The target was a bacterial DUF2591 domain-containing protein.

Target sequence: MNIEKSLKDIRIACKIADWFSIEQNVDYDFDISLGVLFAEGRMVFYNGNILEFTESITPDRIKYRYHYMTADCDLIFRYDNVPHHSEISTFPDHKHFPEKIIESNPVNIKEIIEEIIESLLAGST

Starting antibody Fv, numbered sequentially along each chain: VH: EVQLVQSGAEVKKPGESLKISCKGSGYSLDDDIIGWVRQMPGEGLEWLGIIVFEVTITKYSPSFQGQVTISVDKSINTAYLHWSSLKASDTAMYFCARPTKAKVKRRPNFQWFDPWGQGTLVTVSS VL: EIQMTQSPSTLSASVGDRVTITCRASQSNYNYVAWYQQKPGKAPKLLIYKATILASGVPSRFSASGSGTEFTLTISGLQPDDFATYYCQQMVFHQAAFGQGTKVEIK

A model of the two together, with the target as the first chain:
């Protein structure tokens, strides 16, 4: 469990997203010696879509939630590792779409920003 | 000071492969977008496409989709433009350029280019 | 979608003249116009950004104006160093749209 990598990923994700966002509010707090990180943030992209997220890392667990939605707050996708979907083989890690949940590998903020940027560039209008 | 340093001029034959480079000097490209521009002999500037350096996501101009490939090598702070099979019509000057941020409503925040690489002349002839 | 059309394509003028280059967007949009100067065999040099702001080191004889769909670059008191080709540019989302260029020839 390497919170230094997570801190670097958060910083890079914020800088990359800034090319595509009109608003960014990201806070994080950490202690490298204790192995603790908490991050939360909100990004509004140029097309009005919104990412809200939390990451929590302690020596005994990693917890995350990345919620990507339209300006009207309609879900586009959500990644989290909440332990309520034991039927999924990647439990507790899963991805939400409108009306379904699918298997997912663990993800970080940089990978989420990558998915969003790919979507923004594909949308091109 | 940020500089973009491009590889030297190339003389090639049709059907050969080629990769030309654009290296960030005095600055890391990790947070940047790199654009590529073509200028055919005696003609104007044509947009080829971009790469988001750190995550390697590309977007090509529709006119050039499938004709060239944009890539990066993050370990040496370098972006590339490459052809698997050159054509005589690929003869041109090629520039890389770094966009500068500006907040704009309903649009991505990159609006103009500064700096530009010095250019790489590619000549493809029999 | 959005195209930039420059006029004239070639312009001949004398030292000291006031010259105007026009750039028209096919549709109004929110993006800023930029202007570049290019000399043969060299990279484009940024002259004007954010529609009207001079880039560092650009002489005050250069100015730009316009909004909506029509934009102009003006050189007041043309100098021998101003022999070059000039391009306007806007972003269309994540793609750059360049004008065809205006070649300024000094008599």
């Amino acid at each position: 469990m390497n919170i230094e990598k997570s801190l670097k990923d958060i910083r890079i994700a914020c800088k990359i997203a800034d090319w595509f966002s009109i608003e960014q509010n990201v806070d994080y707090d950490f202690d490298i010696s204790l192995g603790v990180l908490f991050a939360e943030g909100r990004m509004v992209f140029y097309n009005g879509n919104i990412l809200e997220f939390t990451e929590s890392i302690t020596p005994d667990r990693i917890k995350y939630r990345y919620h990507y939605m339209t300006a009207d707050c309609d879900l586009i996708f959500r990644y989290d590792n909440v332990p309520h979907h034991s039927e999924i083989s990647t439990f507790p890690d899963h991805k939400h779409f409108p009306e379904k949940i699918i298997e997912s590998n663990p993800v970080n903020i940089k990978e989420i920003i990558e998915e969003i940027i790919e979507s923004l560039l594909a949308g091109s209008t | 000071e940020v500089q973009l340093v491009q590889s030297g001029a190339e003389v090639k034959k049709p059907g050969e492969s080629l990769k030309i480079s654009c290296k960030g000097s005095g600055y890391s490209l990790d947070d940047d977008i790199i654009g590529w521009v073509r200028q055919m002999p005696g003609e104007g500037l044509e947009w080829l496409g971009i790469i988001v350096f750190e995550v390697t996501i590309t977007k090509y101009s529709p006119s050039f989709q499938g004709q060239v490939t944009i890539s990066v090598d993050k370990s040496i702070n370098t972006a590339y433009l490459h052809w698997s099979s050159l054509k005589a019509s690929d003869t041109a000057m090629y520039f890389c350029a770094r966009p500068t941020k500006a907040k704009v409503k309903r649009r991505p925040n990159f609006q103009w280019f500064d700096p530009w690489g010095q250019g790489t002349l590619v000549t493809v002839s029999s | 979608e959005i195209q930039m059309t420059q006029s004239p394509s070639t312009l001949s003028a004398s030292v000291g003249d006031r010259v105007t280059i026009t750039c028209r967007a096919s549709q109004s949009n929110y993006n800023y116009v930029a202007w570049y100067q290019q000399k043969p065999g060299k990279a484009p040099k940024l002259l004007i950004y954010k529609a009207t702001i001079l880039a560092s080191g650009v002489p005050s004889r250069f100015s730009a104006s316009g909004s909506g769909t029509e934009f102009t670059l003006t050189i007041s008191g043309l100098q021998p160093d101003d022999f070059a080709t000039y391009y306007c540019q806007q972003m269309v989302f994540h793609q750059a749209a360049f004008g065809q260029g205006t070649k300024v020839e000094i008599k």

All structures and binding changes described here were computed predictions, not laboratory measurements.

## Step 1: Heavy-chain D32L/V104P

Both residues sat at the rim of the interface, D32 in CDR-H1 grazing target W19 and V104 in CDR-H3 grazing target I22. The pair ranked lower than the starting design and was dropped. Neither replacement kept a steady contact. Heavy-chain D30 gained packing with target I12 and a salt bridge to target K15, but heavy-chain D31 lost its backbone hydrogen bond to target W19, suggesting an indirect effect on loop shape.

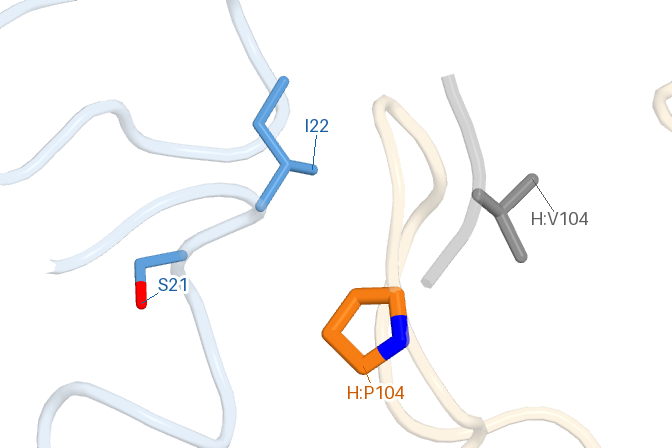
Heavy-chain V104P near target S21 and I22, with the old binder laid onto the new pose, the old side chain gray, the new one orange and the target residues blue. Only one of the repeated predictions is pictured each time, with dashes for its possible hydrogen bonds; the description keeps to bonds found in a majority of the models.

## Step 2: Heavy-chain K59R/P108V

K59 in CDR-H2 lay against target L121 and hydrogen-bonded to its backbone, while P108 in CDR-H3 rested on target Y46. These mutations were predicted to impair binding and were discarded. Arginine kept the bond without the packing, and valine only brushed target I22. Heavy-chain N109 and F110 lost contacts with target W19, so CDR-H3 may have been unsettled.

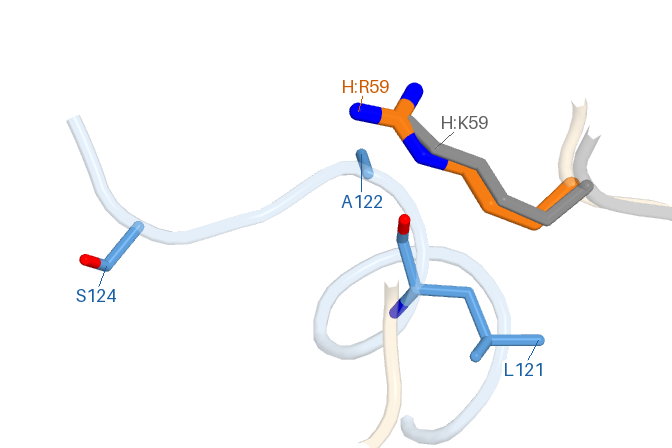
Heavy-chain K59R beside target L121, A122 and S124.

## Step 3: Heavy-chain E54R/K101F

E54 in CDR-H2 touched target I12, I16 and K110, forming a salt bridge with the last. K101 in CDR-H3 lay along target D18 and W19, pairing with the aspartate. The variant ranked lower, leaving the parent sequence in place. Much of the packing survived, but both salt bridges disappeared and the pose shifted. Placing arginine near target K110 was a plausible cost, though the mutations were not separated.

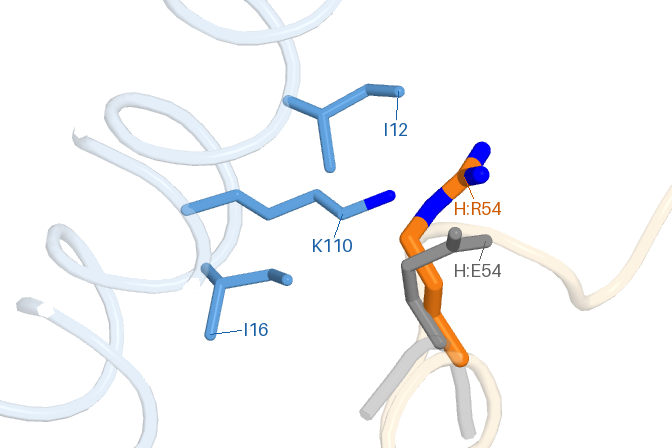
Heavy-chain E54R with target I12, I16 and K110.

## Step 4: Heavy-chain R107W

In CDR-H3, R107 only just reached target Y46. Tryptophan left predicted binding about the same and was not retained. Its ring did settle against that tyrosine, but this peripheral contact apparently added little.

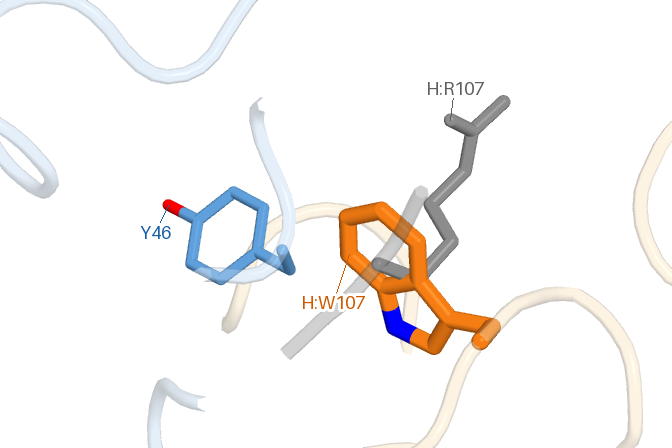
Heavy-chain R107W near target Y46, with the old binder superimposed on the new pose.

## Step 5: Heavy-chain D30S/I57F

D30 in CDR-H1 skimmed target I16, and I57 in CDR-H2 fitted against E114, I117 and E118 on a target helix. The combination ranked far lower and was rejected. No reliable pose emerged, so its contacts could not be interpreted. One possibility was that phenylalanine was too bulky to sit against that helix.

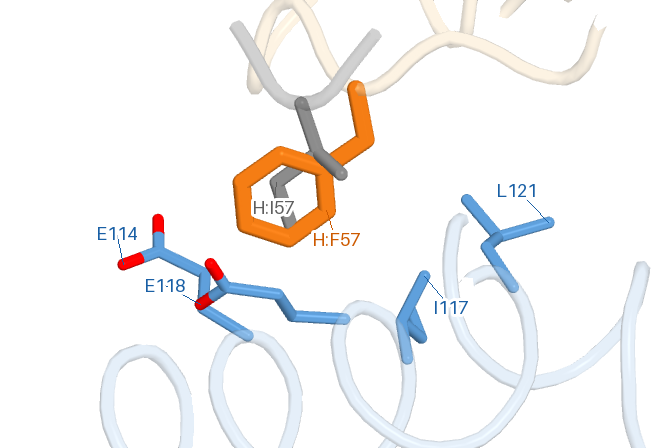
Heavy-chain I57F with target E114, I117, E118 and L121.

## Step 6: Heavy-chain K101D/P108H

These CDR-H3 mutations replaced the lysine that met target D18 and W19 and the proline on target Y46. They were predicted to impair binding severely, and the parent sequence stood. Histidine reached target F20, I22 and Y46, but aspartate made no stable contact, and heavy-chain N109 lost hydrogen bonds to target D18 and W19. Repulsion between the new aspartate and target D18 probably contributed.

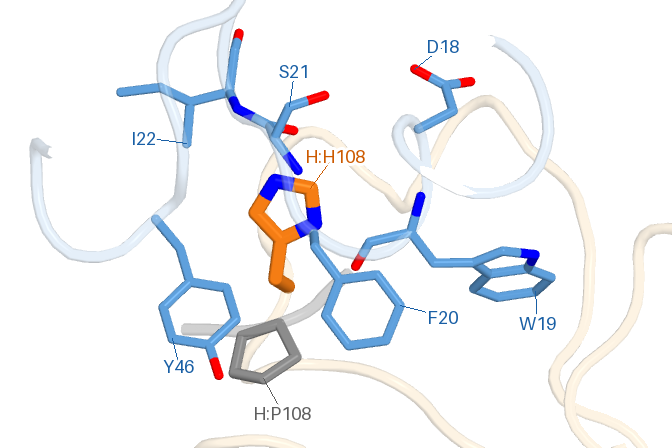
Heavy-chain P108H among target D18, W19, F20, S21, I22 and Y46.

## Step 7: Heavy-chain E54Y/P99M

E54 paired with target K110 beside the hydrophobic I12 and I16, while P99 in CDR-H3 touched target W19. This variant ranked higher and became the parent sequence. Tyrosine gave up the salt bridge but kept the same packing partners, and methionine stayed on target W19. Elsewhere, heavy-chain K59 gained a hydrogen bond to target S124, while heavy-chain N109 lost contacts with target W19 and S21. An aromatic ring may have suited the isoleucines, or flexible methionine the tryptophan; neither mutation could be credited alone.

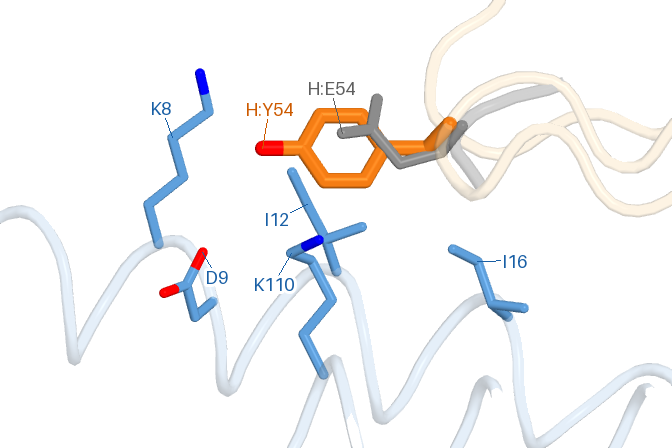
Heavy-chain E54Y with target K8, D9, I12, I16 and K110.

## Step 8: Light-chain H94F

In the new parent sequence, H94 in CDR-L3 contacted target W19, F20, Y46 and L121 and hydrogen-bonded to the W19 backbone. Phenylalanine was predicted to improve binding and was carried forward. It retained target W19, F20 and L121 without the hydrogen bond, suggesting that this hydrophobic cluster preferred a nonpolar ring. Heavy-chain contacts also rearranged, with D30 gaining a salt bridge to target K8 and V52 moving from target F20 to I16.

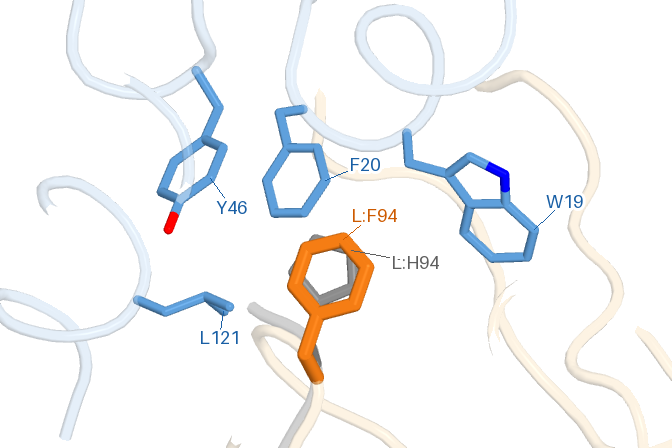
Light-chain H94F beside target W19, F20, Y46 and L121.

## Step 9: Heavy-chain D30Y/light-chain F94D

Heavy-chain D30 now paired with target K8 and touched target I12, while light-chain F94 covered target W19, F20 and L121. Replacing both gave a lower-ranked design, which was set aside. Tyrosine found no steady partner, and aspartate merely grazed target L121. Putting a charge against the hydrophobic cluster was a likely penalty.

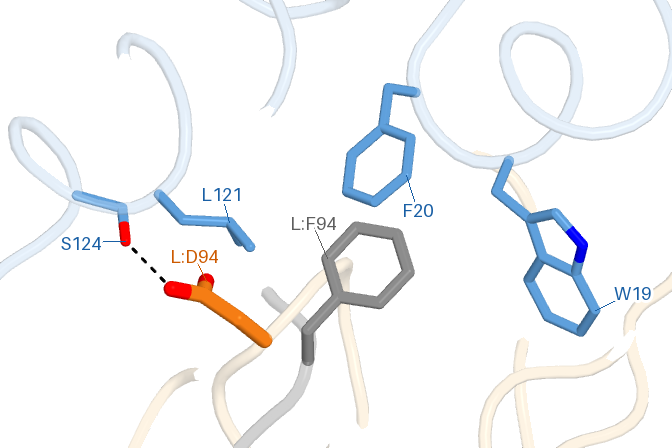
Light-chain F94D with target W19, F20, L121 and S124.

## Step 10: Heavy-chain D31E/I57V

D31 in CDR-H1 formed a salt bridge with target K15, and I57 still lay on target E114, I117 and E118. Predicted binding improved, and both mutations joined the parent sequence. Glutamate bridged to target R11 instead while still lying against K15, and valine kept target I117 and E118. The longer acid's reach, an easier fit for the smaller valine, or both could have explained the gain.

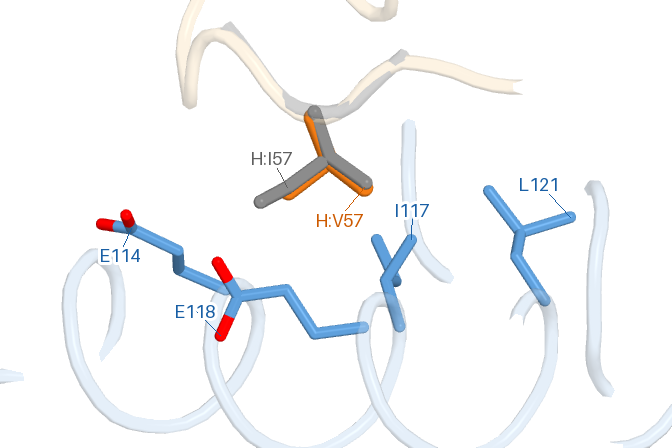
Heavy-chain I57V with target E114, I117, E118 and L121.

## Step 11: Heavy-chain R107K

R107 remained in glancing contact with target Y46. The ranking hardly moved with lysine, so arginine stayed. Lysine had no persistent contact, as might be expected at a position contributing little.

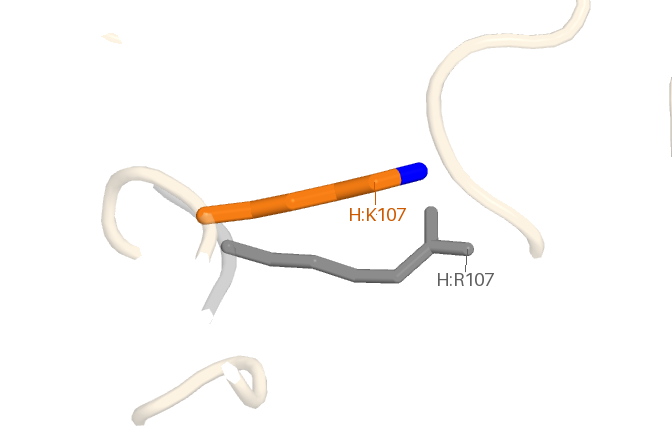
Heavy-chain R107K, with no target residue close enough to draw.

## Step 12: Heavy-chain D30S

This mutation removed the aspartate that paired with target K8 and leaned on target I12. It ranked about level with the parent sequence and was not adopted. Serine only skimmed target I12 and I16, while heavy-chain E31 picked up packing on that I12. The salt bridge therefore seemed dispensable, which pointed toward heavy-chain I57F in step 5, although the background differed.

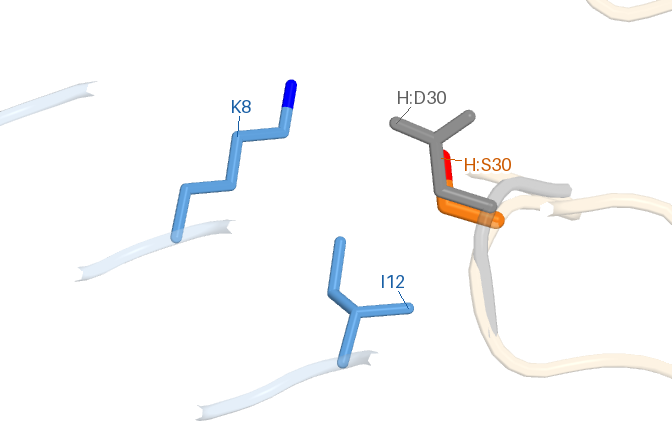
Heavy-chain D30S near target K8 and I12.

## Step 13: Heavy-chain K101Y

K101 still ran along target D18 and W19, salt-bridged to the former. Predicted binding was essentially unchanged, and lysine was kept. Tyrosine preserved the packing and hydrogen-bonded to target D18, suggesting that a neutral donor could stand in for the charge.

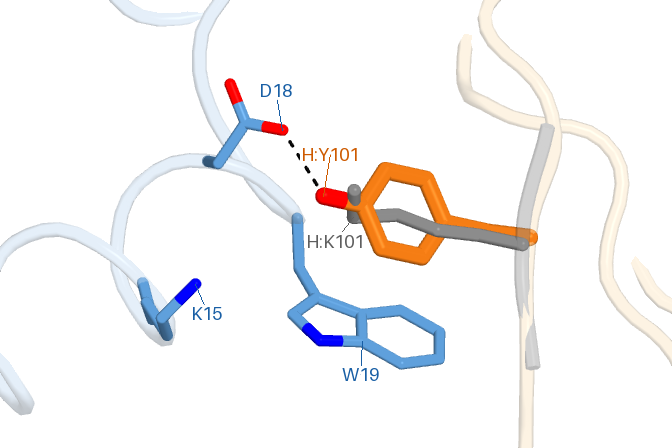
Heavy-chain K101Y with target K15, D18 and W19.

## Step 14: Heavy-chain Y54R/R107L

Y54 lay among target D9, I12, I16 and K110, hydrogen-bonding to D9, whereas R107 scarcely met target Y46. The pair ranked far lower and went no further. Leucine made no steady contact. Arginine lost target D9 and brought positive charge close to target K110, from which heavy-chain V55 also withdrew. Given the tolerance of heavy-chain position 107, Y54R was the likelier cause, echoing step 3.

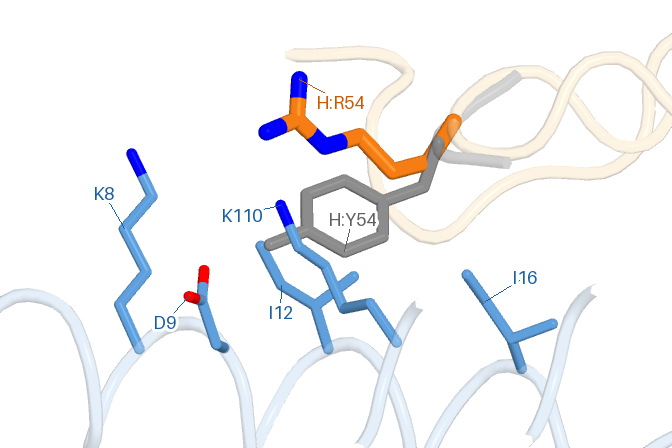
Heavy-chain Y54R with target K8, D9, I12, I16 and K110.

## Step 15: Heavy-chain K101Y/R107K

The lysine on target D18 and W19 and the arginine near target Y46 were changed together. No appreciable change in binding was predicted, and the parent sequence remained. Tyrosine again kept the packing and hydrogen-bonded to target D18, while the new lysine had no stable partner, so the mutations appeared to act independently.

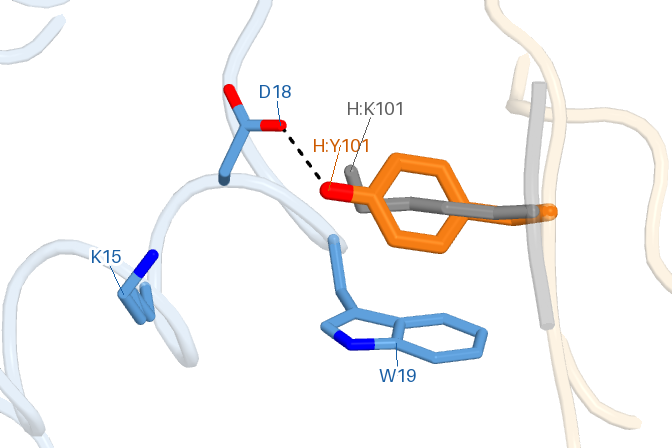
Heavy-chain K101Y beside target K15, D18 and W19.

## Step 16: Light-chain F93L/A96S

In CDR-L3, F93 brushed target S124 and A96 had no regular contact. The variant ranked about the same and was not taken forward. Leucine reached target Y46, serine remained unengaged, and heavy-chain N109 lost its hydrogen bond to the target W19 backbone. These changes may have been minor or offset each other.

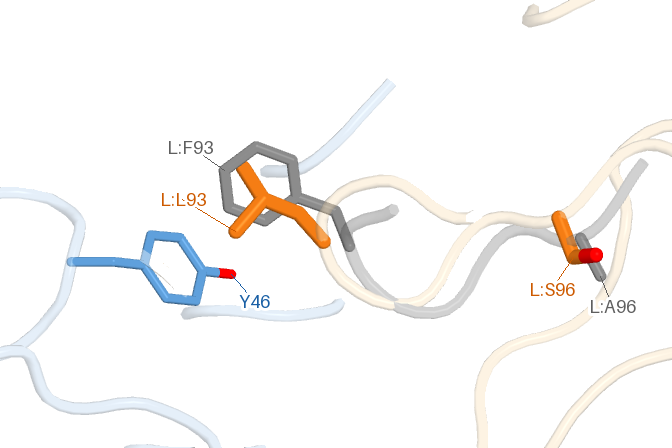
Light-chain F93L/A96S with target Y46.

## The resulting design

The best design came from step 10 and ranked far higher than the start. It carried heavy-chain D31E/E54Y/I57V/P99M and light-chain H94F.

Final sequence: VH: EVQLVQSGAEVKKPGESLKISCKGSGYSLDEDIIGWVRQMPGEGLEWLGIIVFYVTVTKYSPSFQGQVTISVDKSINTAYLHWSSLKASDTAMYFCARMTKAKVKRRPNFQWFDPWGQGTLVTVSS VL: EIQMTQSPSTLSASVGDRVTITCRASQSNYNYVAWYQQKPGKAPKLLIYKATILASGVPSRFSASGSGTEFTLTISGLQPDDFATYYCQQMVFFQAAFGQGTKVEIK

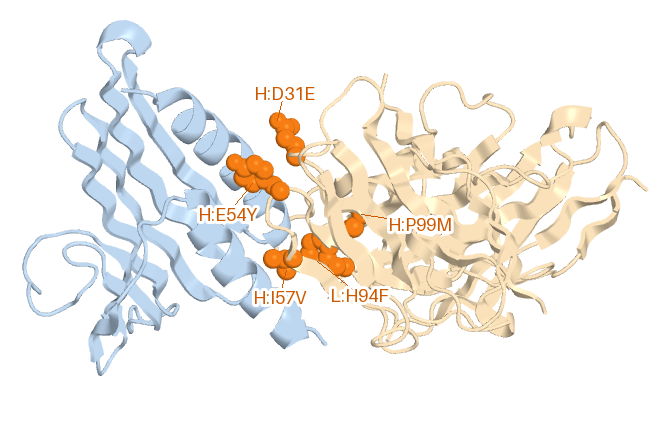
The whole final complex, with the target pale blue, the binder pale orange and side chains differing from the start as orange spheres.

## What the predictions favored

The predictions favored nonpolar coverage of the target's helical surface, edged with polar contacts. The clearest preference was for phenylalanine at light-chain 94, against target W19, F20 and L121. The heavy-chain preferences emerged in pairs. Tyrosine at 54, over target I12 and I16 and bonded to target D9, came with methionine at 99 on target W19. Glutamate at 31, reaching target R11, came with a compact valine at 57 on target I117 and E118.

Heavy-chain 101 accepted lysine or tyrosine, both able to lie on target W19 and offer target D18 a polar partner. Heavy-chain K59, K103 and N109 supplied further hydrogen bonds, while heavy-chain 30 and 107 and light-chain 93 and 96 tolerated some change without gain.

The changes to avoid, each inferred from paired mutations, were arginine at heavy-chain 54 beside target K110, an acid at heavy-chain 101 or light-chain 94, and a bulky ring at heavy-chain 57. Both variants replacing heavy-chain P108 and the one adding proline at heavy-chain 104 also ranked lower, suggesting caution with the shape of that part of CDR-H3.